User: A tyrosine stands out among the methionines and small hydrophobic residues on one helix of my target, 26S proteasome non-ATPase regulatory subunit 1. How does this 72-residue minibinder meet it and the surrounding site?

Target: MQGHEKEALQLMATYLPKDTSPGSAYQEGGGLYALGLIHANHGGDIIDYLLNQLKNASNDIVRHGGSLGLGLAAMGTARQDVYDLLKTNLYQDDAVTGEAAGLALGLVMLGSKNAQAIEDMVGYAQETQHEKILRGLAVGIALVMYGRMEEADALIESLCRDKDPILRRSGMYTVAMAYCGSGNNKAIRRLLHVAVSTVILLTL

Starting binder: AFKDIVKKVAKKVVKEVEKNPNIRKNPRKLLRFILDAAAKVAKKNNLTPEQVNDFIISVLEAFPETLLKRAA

Predicted structure:
Amino acid sequence: MQGHEKEALQLMATYLPKDTSPGSAYQEGGGLYALGLIHANHGGDIIDYLLNQLKNASNDIVRHGGSLGLGLAAMGTARQDVYDLLKTNLYQDDAVTGEAAGLALGLVMLGSKNAQAIEDMVGYAQETQHEKILRGLAVGIALVMYGRMEEADALIESLCRDKDPILRRSGMYTVAMAYCGSGNNKAIRRLLHVAVSTVILLTL
Amino acid sequence: AFKDIVKKVAKKVVKEVEKNPNIRKNPRKLLRFILDAAAKVAKKNNLTPEQVNDFIISVLEAFPETLLKRAA
Repeated sequence: MQGHEKEALQLMATYLPKDTSPGSAYQEGGGLYALGLIHANHGGDIIDYLLNQLKNASNDIVRHGGSLGLGLAAMGTARQDVYDLLKTNLYQDDAVTGEAAGLALGLVMLGSKNAQAIEDMVGYAQETQHEKILRGLAVGIALVMYGRMEEADALIESLCRDKDPILRRSGMYTVAMAYCGSGNNKAIRRLLHVAVSTVILLTL
Repeated sequence: AFKDIVKKVAKKVVKEVEKNPNIRKNPRKLLRFILDAAAKVAKKNNLTPEQVNDFIISVLEAFPETLLKRAA
């Protein structure tokens, strides 16, 4: 850990914004935040730094990169303070920010099977008019169920029957994430049969 | 523009999953592999921050699709 994370943090410092003036976010912003923060791979100070940056952001590009970076840095932590901030950003219903926030919620709750997170994400996905927000939520929902195998089956079947083709695609992502590395191809193929009967319209 | 690169990275990720049976219990390792690949693409192509973010999301979409195609 220490050597690689320390080197990653030092590399990240050259890409972090040094001020909040308009324009600087485009050059150094959320993508480099996301890359650097993933390499940090834990905790504490980086997550708190990103929370503060995101709370004070007035720029959509910084909010987009900050939301994604925060989700990556806090992935699997299930921290309620991080979750609540990301949900606030999601509910602003800005297409760019919401795409990142939707994905980041799934990262924070990675593999948790958290029922409230699923309810929040699916519920908002059924209300938003922004396809980009739906895109982010579709992946985020699947991440919540990472590694959960049969515990995800009910959610998968529900998503695959949804009227919205992006939510049906989320069901497909959830099959892949829930059973990733499991070797249970029989279960995967059975669930794909359910999904294919409704997803064909999306992929044709 | 980056659609072909996204698919190439997604295939590399699926191959890594197939080679490493512990990946199911190591989501952080999987994501680290994806993000290391994104960093290489970003440096090689001088991607803007927005392009890096979009690339990461695109790979996370392409990976499950590629995985399912191989299982089907």

Expert: The structures and binding effects discussed here are all computed predictions, not experimental findings. That tyrosine, target Y173, meets E61, P64 and E65 on binder helix 4. Further along that helix, binder L68 rests against target M172, V175, A176 and L192, while binder D54 and E61 form salt bridges with target R135. On binder helix 3, P27, R28, L30, L31 and L35 cover target L72, M75, L110 and Y146.

User: Taking that as the parent sequence, does I56L make a better or a worse binder?

Expert: A worse binder, by prediction. Binder I56, on helix 4, has no lasting contact with the target. Leucine reaches target Y33, but the binder shifts, losing the D54 salt bridge to target R135 and the packing of L30 and L67 against target Y146 and A176. Those losses may outweigh the new contact, and the mutation is dropped.

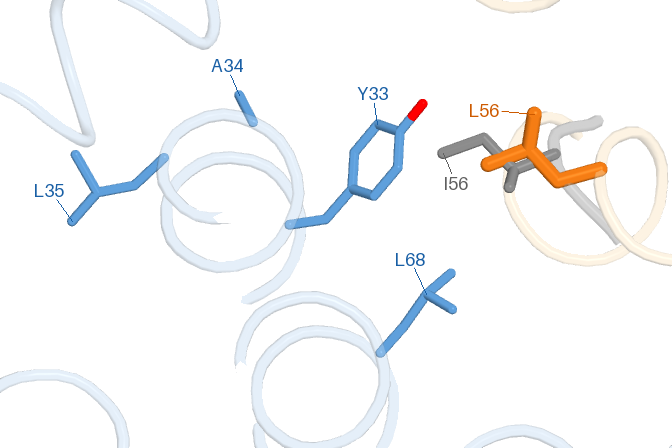
I56L beside target Y33, A34, L35 and L68, with the old side chain gray, the new one orange and target residues blue. Throughout, dashed lines are the polar contacts of just the one model drawn; the text follows the consensus of the predictions, so the two can differ.

User: How does L68K affect the thermodynamic favourability of binding?

Expert: Predicted favourability goes down sharply. The lysine on helix 4 still touches target M172 and L192 but gives up the leucine's contacts with V175 and A176. This hydrophobic patch probably suits a branched, nonpolar side chain much better than one with a charged tip. The leucine stays.

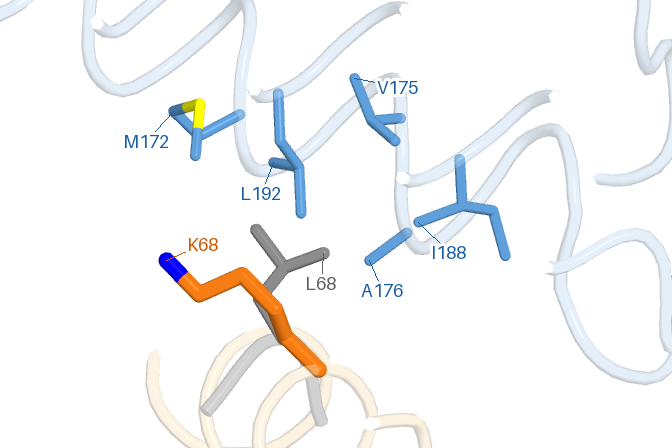
L68K with target M172, V175, A176, I188 and L192.

User: Would P27V with P49D strengthen the binder's grip?

Expert: No, the modelled grip weakens, so neither is kept. Valine on helix 3 preserves the proline's contacts with target L110 and Y146. Position 49, on helix 4, only grazes the target, at G30 before and at Y26 and Q27 after, and binder N53 gains target Y33. These contacts neither explain the decline nor single out a mutation.

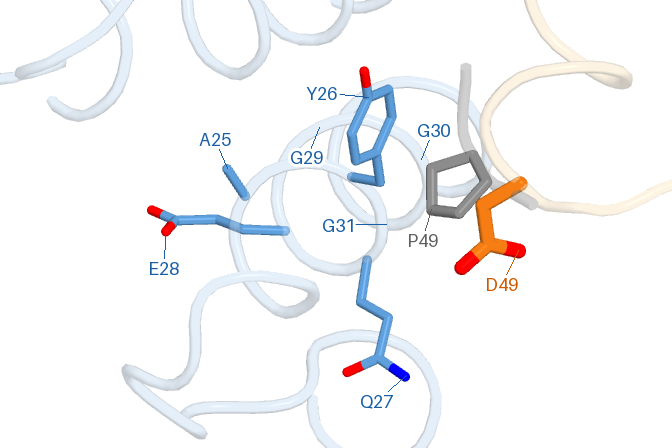
P49D near the target stretch from A25 to G31.

User: Is a variant with L31R and R32Q a better or a worse binder?

Expert: A far worse one in the prediction, with no reliable placement on the target. In the parent sequence, L31 on helix 3 lies against target M75 and L110, while R32 merely brushes target H4, I38 and H39. Forcing a charge into the leucine's nonpolar surroundings is a plausible cause, though this variant cannot separate the mutations. Both are discarded.

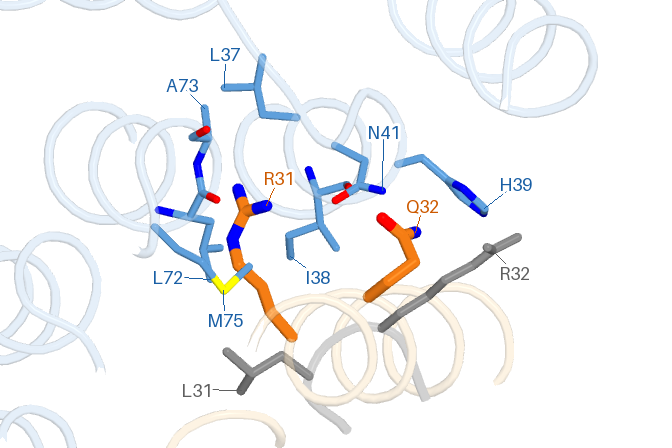
L31R and R32Q laid onto the parent's pose, near target I38, H39, L72 and M75.

User: What happens to favourability with R24L and A39G?

Expert: It is predicted to go up. On helix 2, binder R24 touches target G181; leucine keeps that contact, adds C180 and makes a backbone hydrogen bond to target Y146. Position 39, on helix 3, has no persistent contact as either residue. The pose shifts, costing binder L30 its packing with target Y146, N53 its hydrogen bond to target H64, and D54 its salt bridge to target R135. A closer fit against the target's loops may explain the gain, but neither mutation is tested alone. Both enter the parent sequence.

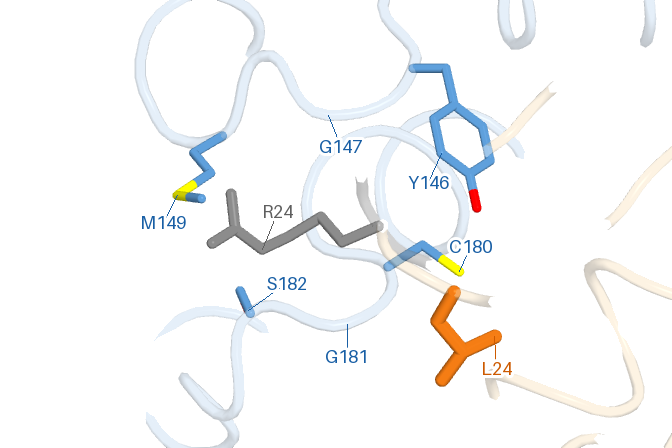
R24L with target Y146, C180 and G181.

User: Would L67H tighten the grip?

Expert: No, predicted binding stays roughly where it was. Histidine on helix 4 retains the leucine's contact with target C180 and adds A176. Elsewhere, gains include a salt bridge from binder D54 to target K132, while binder R28 loses its packing with target M75. The position seems to tolerate a more polar ring, but the parent sequence keeps L67.

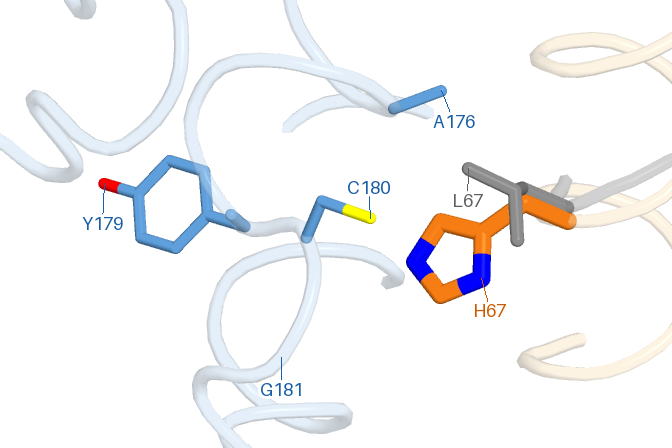
L67H with target A176, Y179, C180 and G181.

User: Do K25I and E61P give a better or a worse binder?

Expert: A much worse binder is predicted. Position 25, on helix 2, skims target G181 either way. Proline at 61 keeps the glutamate's contact with target V139 and adds Y173, so the contacts do not account for the drop. Proline lacks a backbone amide hydrogen and may disturb helix 4, although its effect is not isolated. Neither is retained.

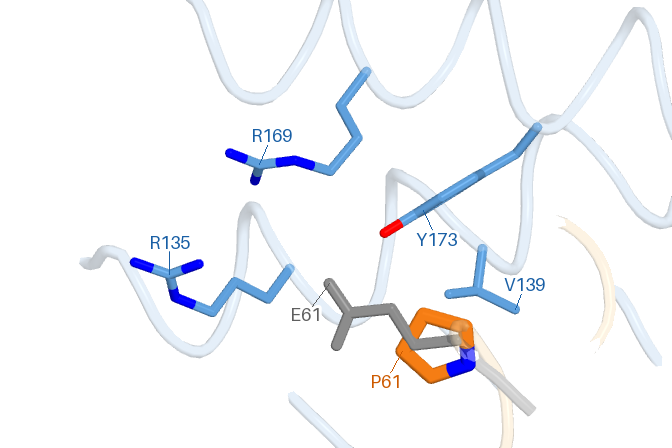
E61P with target R135, V139, R169 and Y173.

User: How does favourability respond to E61W with L68P?

Expert: It goes down in the model. Where binder E61 touches target V139, tryptophan also spreads over R135, A138, I166, R169 and Y173. However, proline at 68 loses the leucine's hold on target M172, A176 and L192, and binder E65 and A71 stop packing against target Y173 and I188. Damage at the end of helix 4 may outweigh the broad aromatic contact. The parent sequence stands.

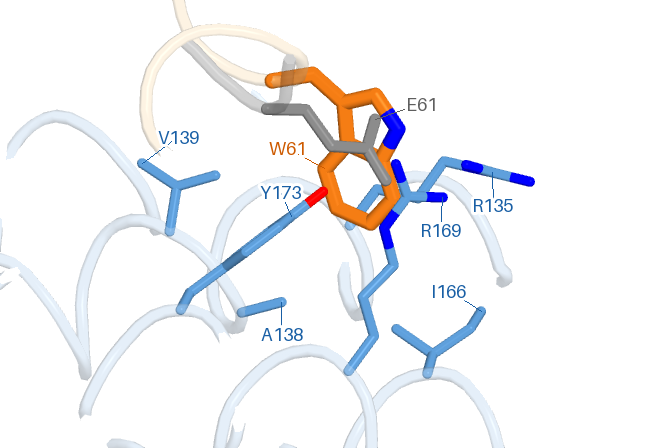
E61W with target R135, A138, V139, I166, R169 and Y173.

User: Would L31Y and E65W strengthen the grip?

Expert: No, they are expected to weaken it. Tyrosine at 31 keeps target M75 but trades L110 for L143. Tryptophan at 65, on helix 4, lies against target M172 and Y173 but lacks the glutamate's hydrogen bond to Y173. Either the altered packing or the missing bond could be responsible, and both mutations are left behind.

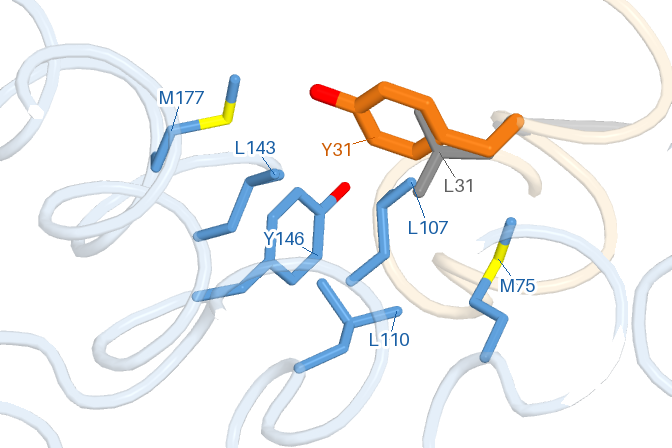
L31Y with target M75, L110 and L143.

User: Does E16D make the binder better or worse?

Expert: Neither; predicted binding stays comparable. This helix 1 position makes no sustained target contact with either acidic residue, which probably explains the tolerance. Contacts appear elsewhere, including binder L30 with target Y146, without a clear benefit. E16 stays.

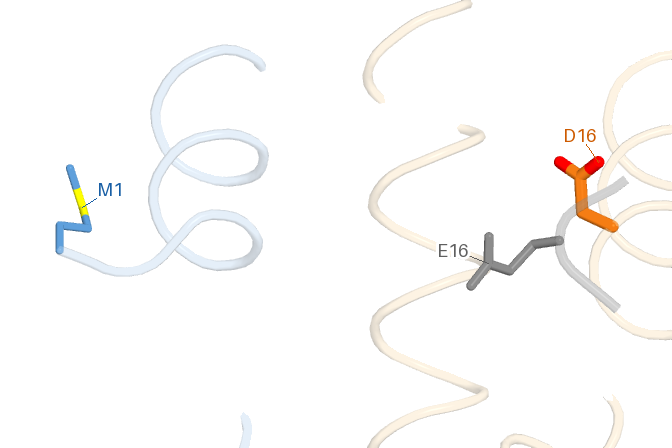
E16D with target M1.

User: How do E16R and L35M affect favourability?

Expert: Computed favourability is essentially unaffected. Position 16 still does not engage the target, even with its charge reversed. On helix 3, methionine at 35 meets target L37 and L72 just as leucine does, suggesting that either hydrophobic side chain serves. The parent sequence is unchanged.

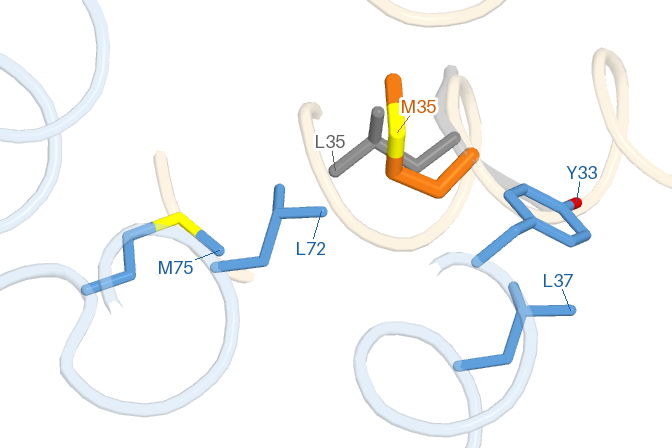
L35M with target Y33, L37, L72 and M75.

User: Would N53A with E61I give a firmer grip?

Expert: No, the predicted grip is weaker. On helix 4, position 53 moves from target H64 to Y33, while isoleucine at 61 keeps target V139 and adds packing against R135, whose charge it cannot complement. Among other rearrangements, binder L24 loses target G181 and binder L31 trades target L110 for L72. The cost cannot be assigned to either mutation from this variant, and neither is kept.

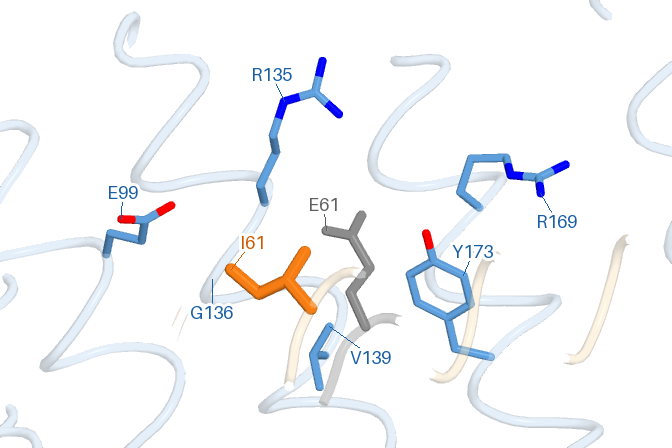
E61I with target R135, V139 and Y173.

User: Is the L31E variant a better or a worse binder?

Expert: Far worse, according to the prediction, which finds no dependable bound arrangement. Glutamate would put a carboxylate where leucine meets the nonpolar target residues M75 and L110, probably shedding water with little compensation. This isolates position 31 and supports the suspicion about L31R. Leucine remains.

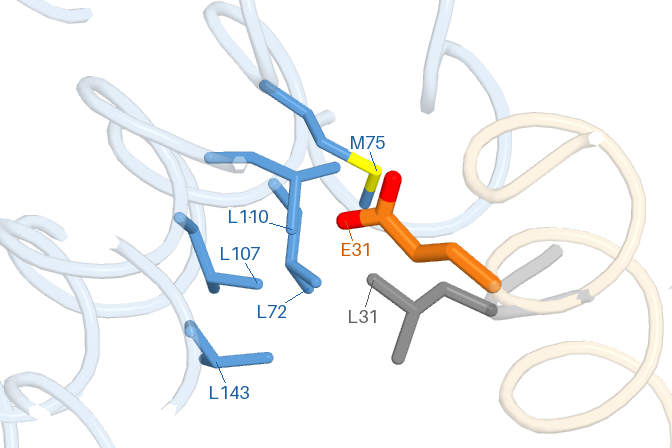
L31E laid onto the parent's pose, with target L72, M75, L107, L110 and L143.

User: What does N53A alone do to favourability?

Expert: It goes down, as modelled. Alanine touches target H64 as asparagine does, and binder S58 gains a hydrogen bond to target R135, so the contacts offer no clear reason. The result does mean that E61I need not be the cause of the earlier pair's decline. N53 stays.

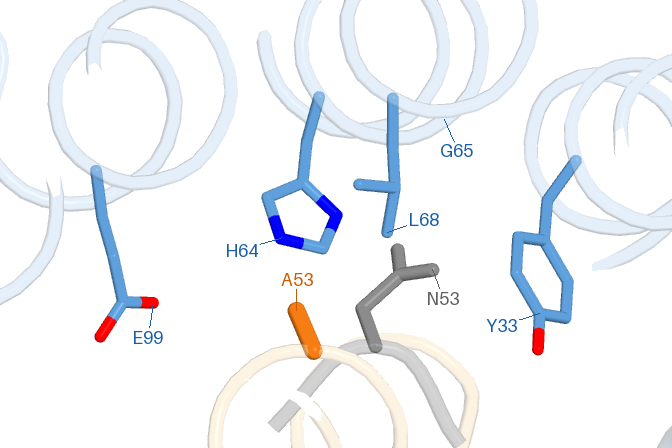
N53A with target Y33, H64, L68 and E99.

User: Would R28K strengthen the grip?

Expert: Yes, it strengthens predicted binding. Lysine on helix 3 lies against target N41, M75 and G76, as arginine does, but without the hydrogen bond to the G76 backbone. Binder K25 and I57 gain packing with target G181 and A100, while binder A71 loses target I188. The slimmer side chain may let the interface settle differently, though its own contacts do not explain the gain. R28K joins the parent sequence.

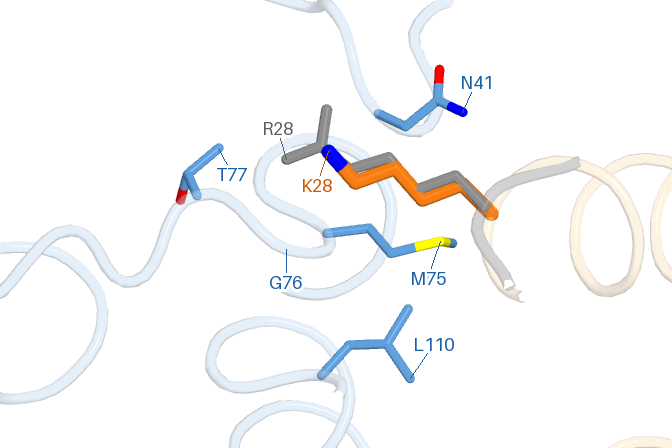
R28K with target N41, M75 and G76.

User: Does P64A make a better or a worse binder?

Expert: A better binder, by prediction. Proline on helix 4 touches target V139, Y173 and M177, whereas alanine keeps only Y173. The binder repositions, bringing its L30, L31 and E50 against target Y146, L143 and V96, respectively. Binder I56 and I57 leave target L68, and I57 also leaves target A100. Alanine favours helices and may allow a more regular helix 4 that seats better overall. P64A is carried forward.

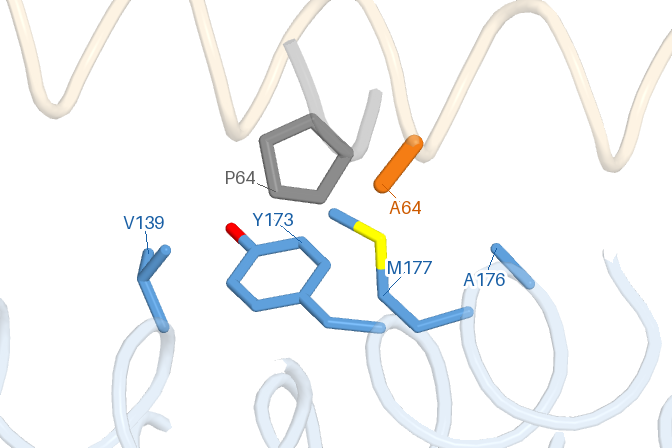
P64A with target V139, Y173, A176 and M177.

User: How is favourability affected by N53G?

Expert: It is about the same in the model. Binder N53 now rests on target A100, and glycine only brushes target H64, L68 and E99. Binder P49 gains target G30 while binder L60 loses target L103. Since the alanine variant comes from an earlier parent sequence, the shifted pose may make this side chain less important. N53 is retained.

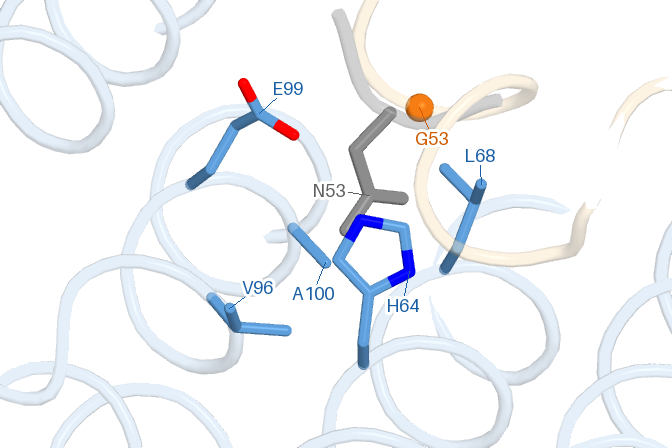
N53G with target H64, L68, E99 and A100.

User: Which design is best overall?

Expert: The one carrying R24L, R28K, A39G and P64A. It is predicted to bind far better than the starting binder, with a confidently modelled interface.

Its sequence: AFKDIVKKVAKKVVKEVEKNPNILKNPKKLLRFILDAAGKVAKKNNLTPEQVNDFIISVLEAFAETLLKRAA

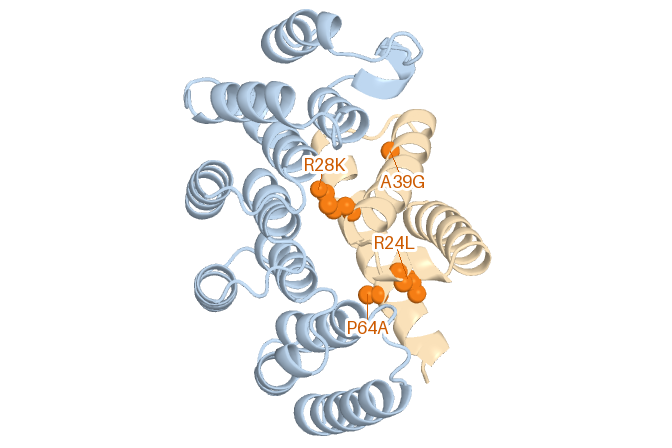
The whole final complex, with the target pale blue, the binder pale orange and side chains that differ from the start as orange spheres.

User: What does this target want from a binder?

Expert: The predictions most clearly favour leucine at binder 31, against target M75, L110 and L143, and at binder 68, against target M172, V175, A176 and L192. They also favour lysine over arginine at 28, beside target M75, and alanine over proline at 64, beside target Y173. Leucine at 24, against target C180 and G181, is supported only together with G39.

The polar part of the modelled interface pairs binder E50, D54 and E61 with target K132 and R135, and E61 also hydrogen bonds to target Y173. Acidic side chains look suitable there, although no variant isolates their contribution. There is latitude at binder 16, for methionine at 35 and for histidine at 67, while asparagine is the safer choice at 53.

The predictions argue against charge at binder 31 or 68, leucine at 56 and alanine at 53. Proline at 61 or 68 also looks unfavourable, though only from paired mutations. Overall, they favour well-seated aliphatic anchors and an uninterrupted helix 4 across target Y173 over simply adding contacts.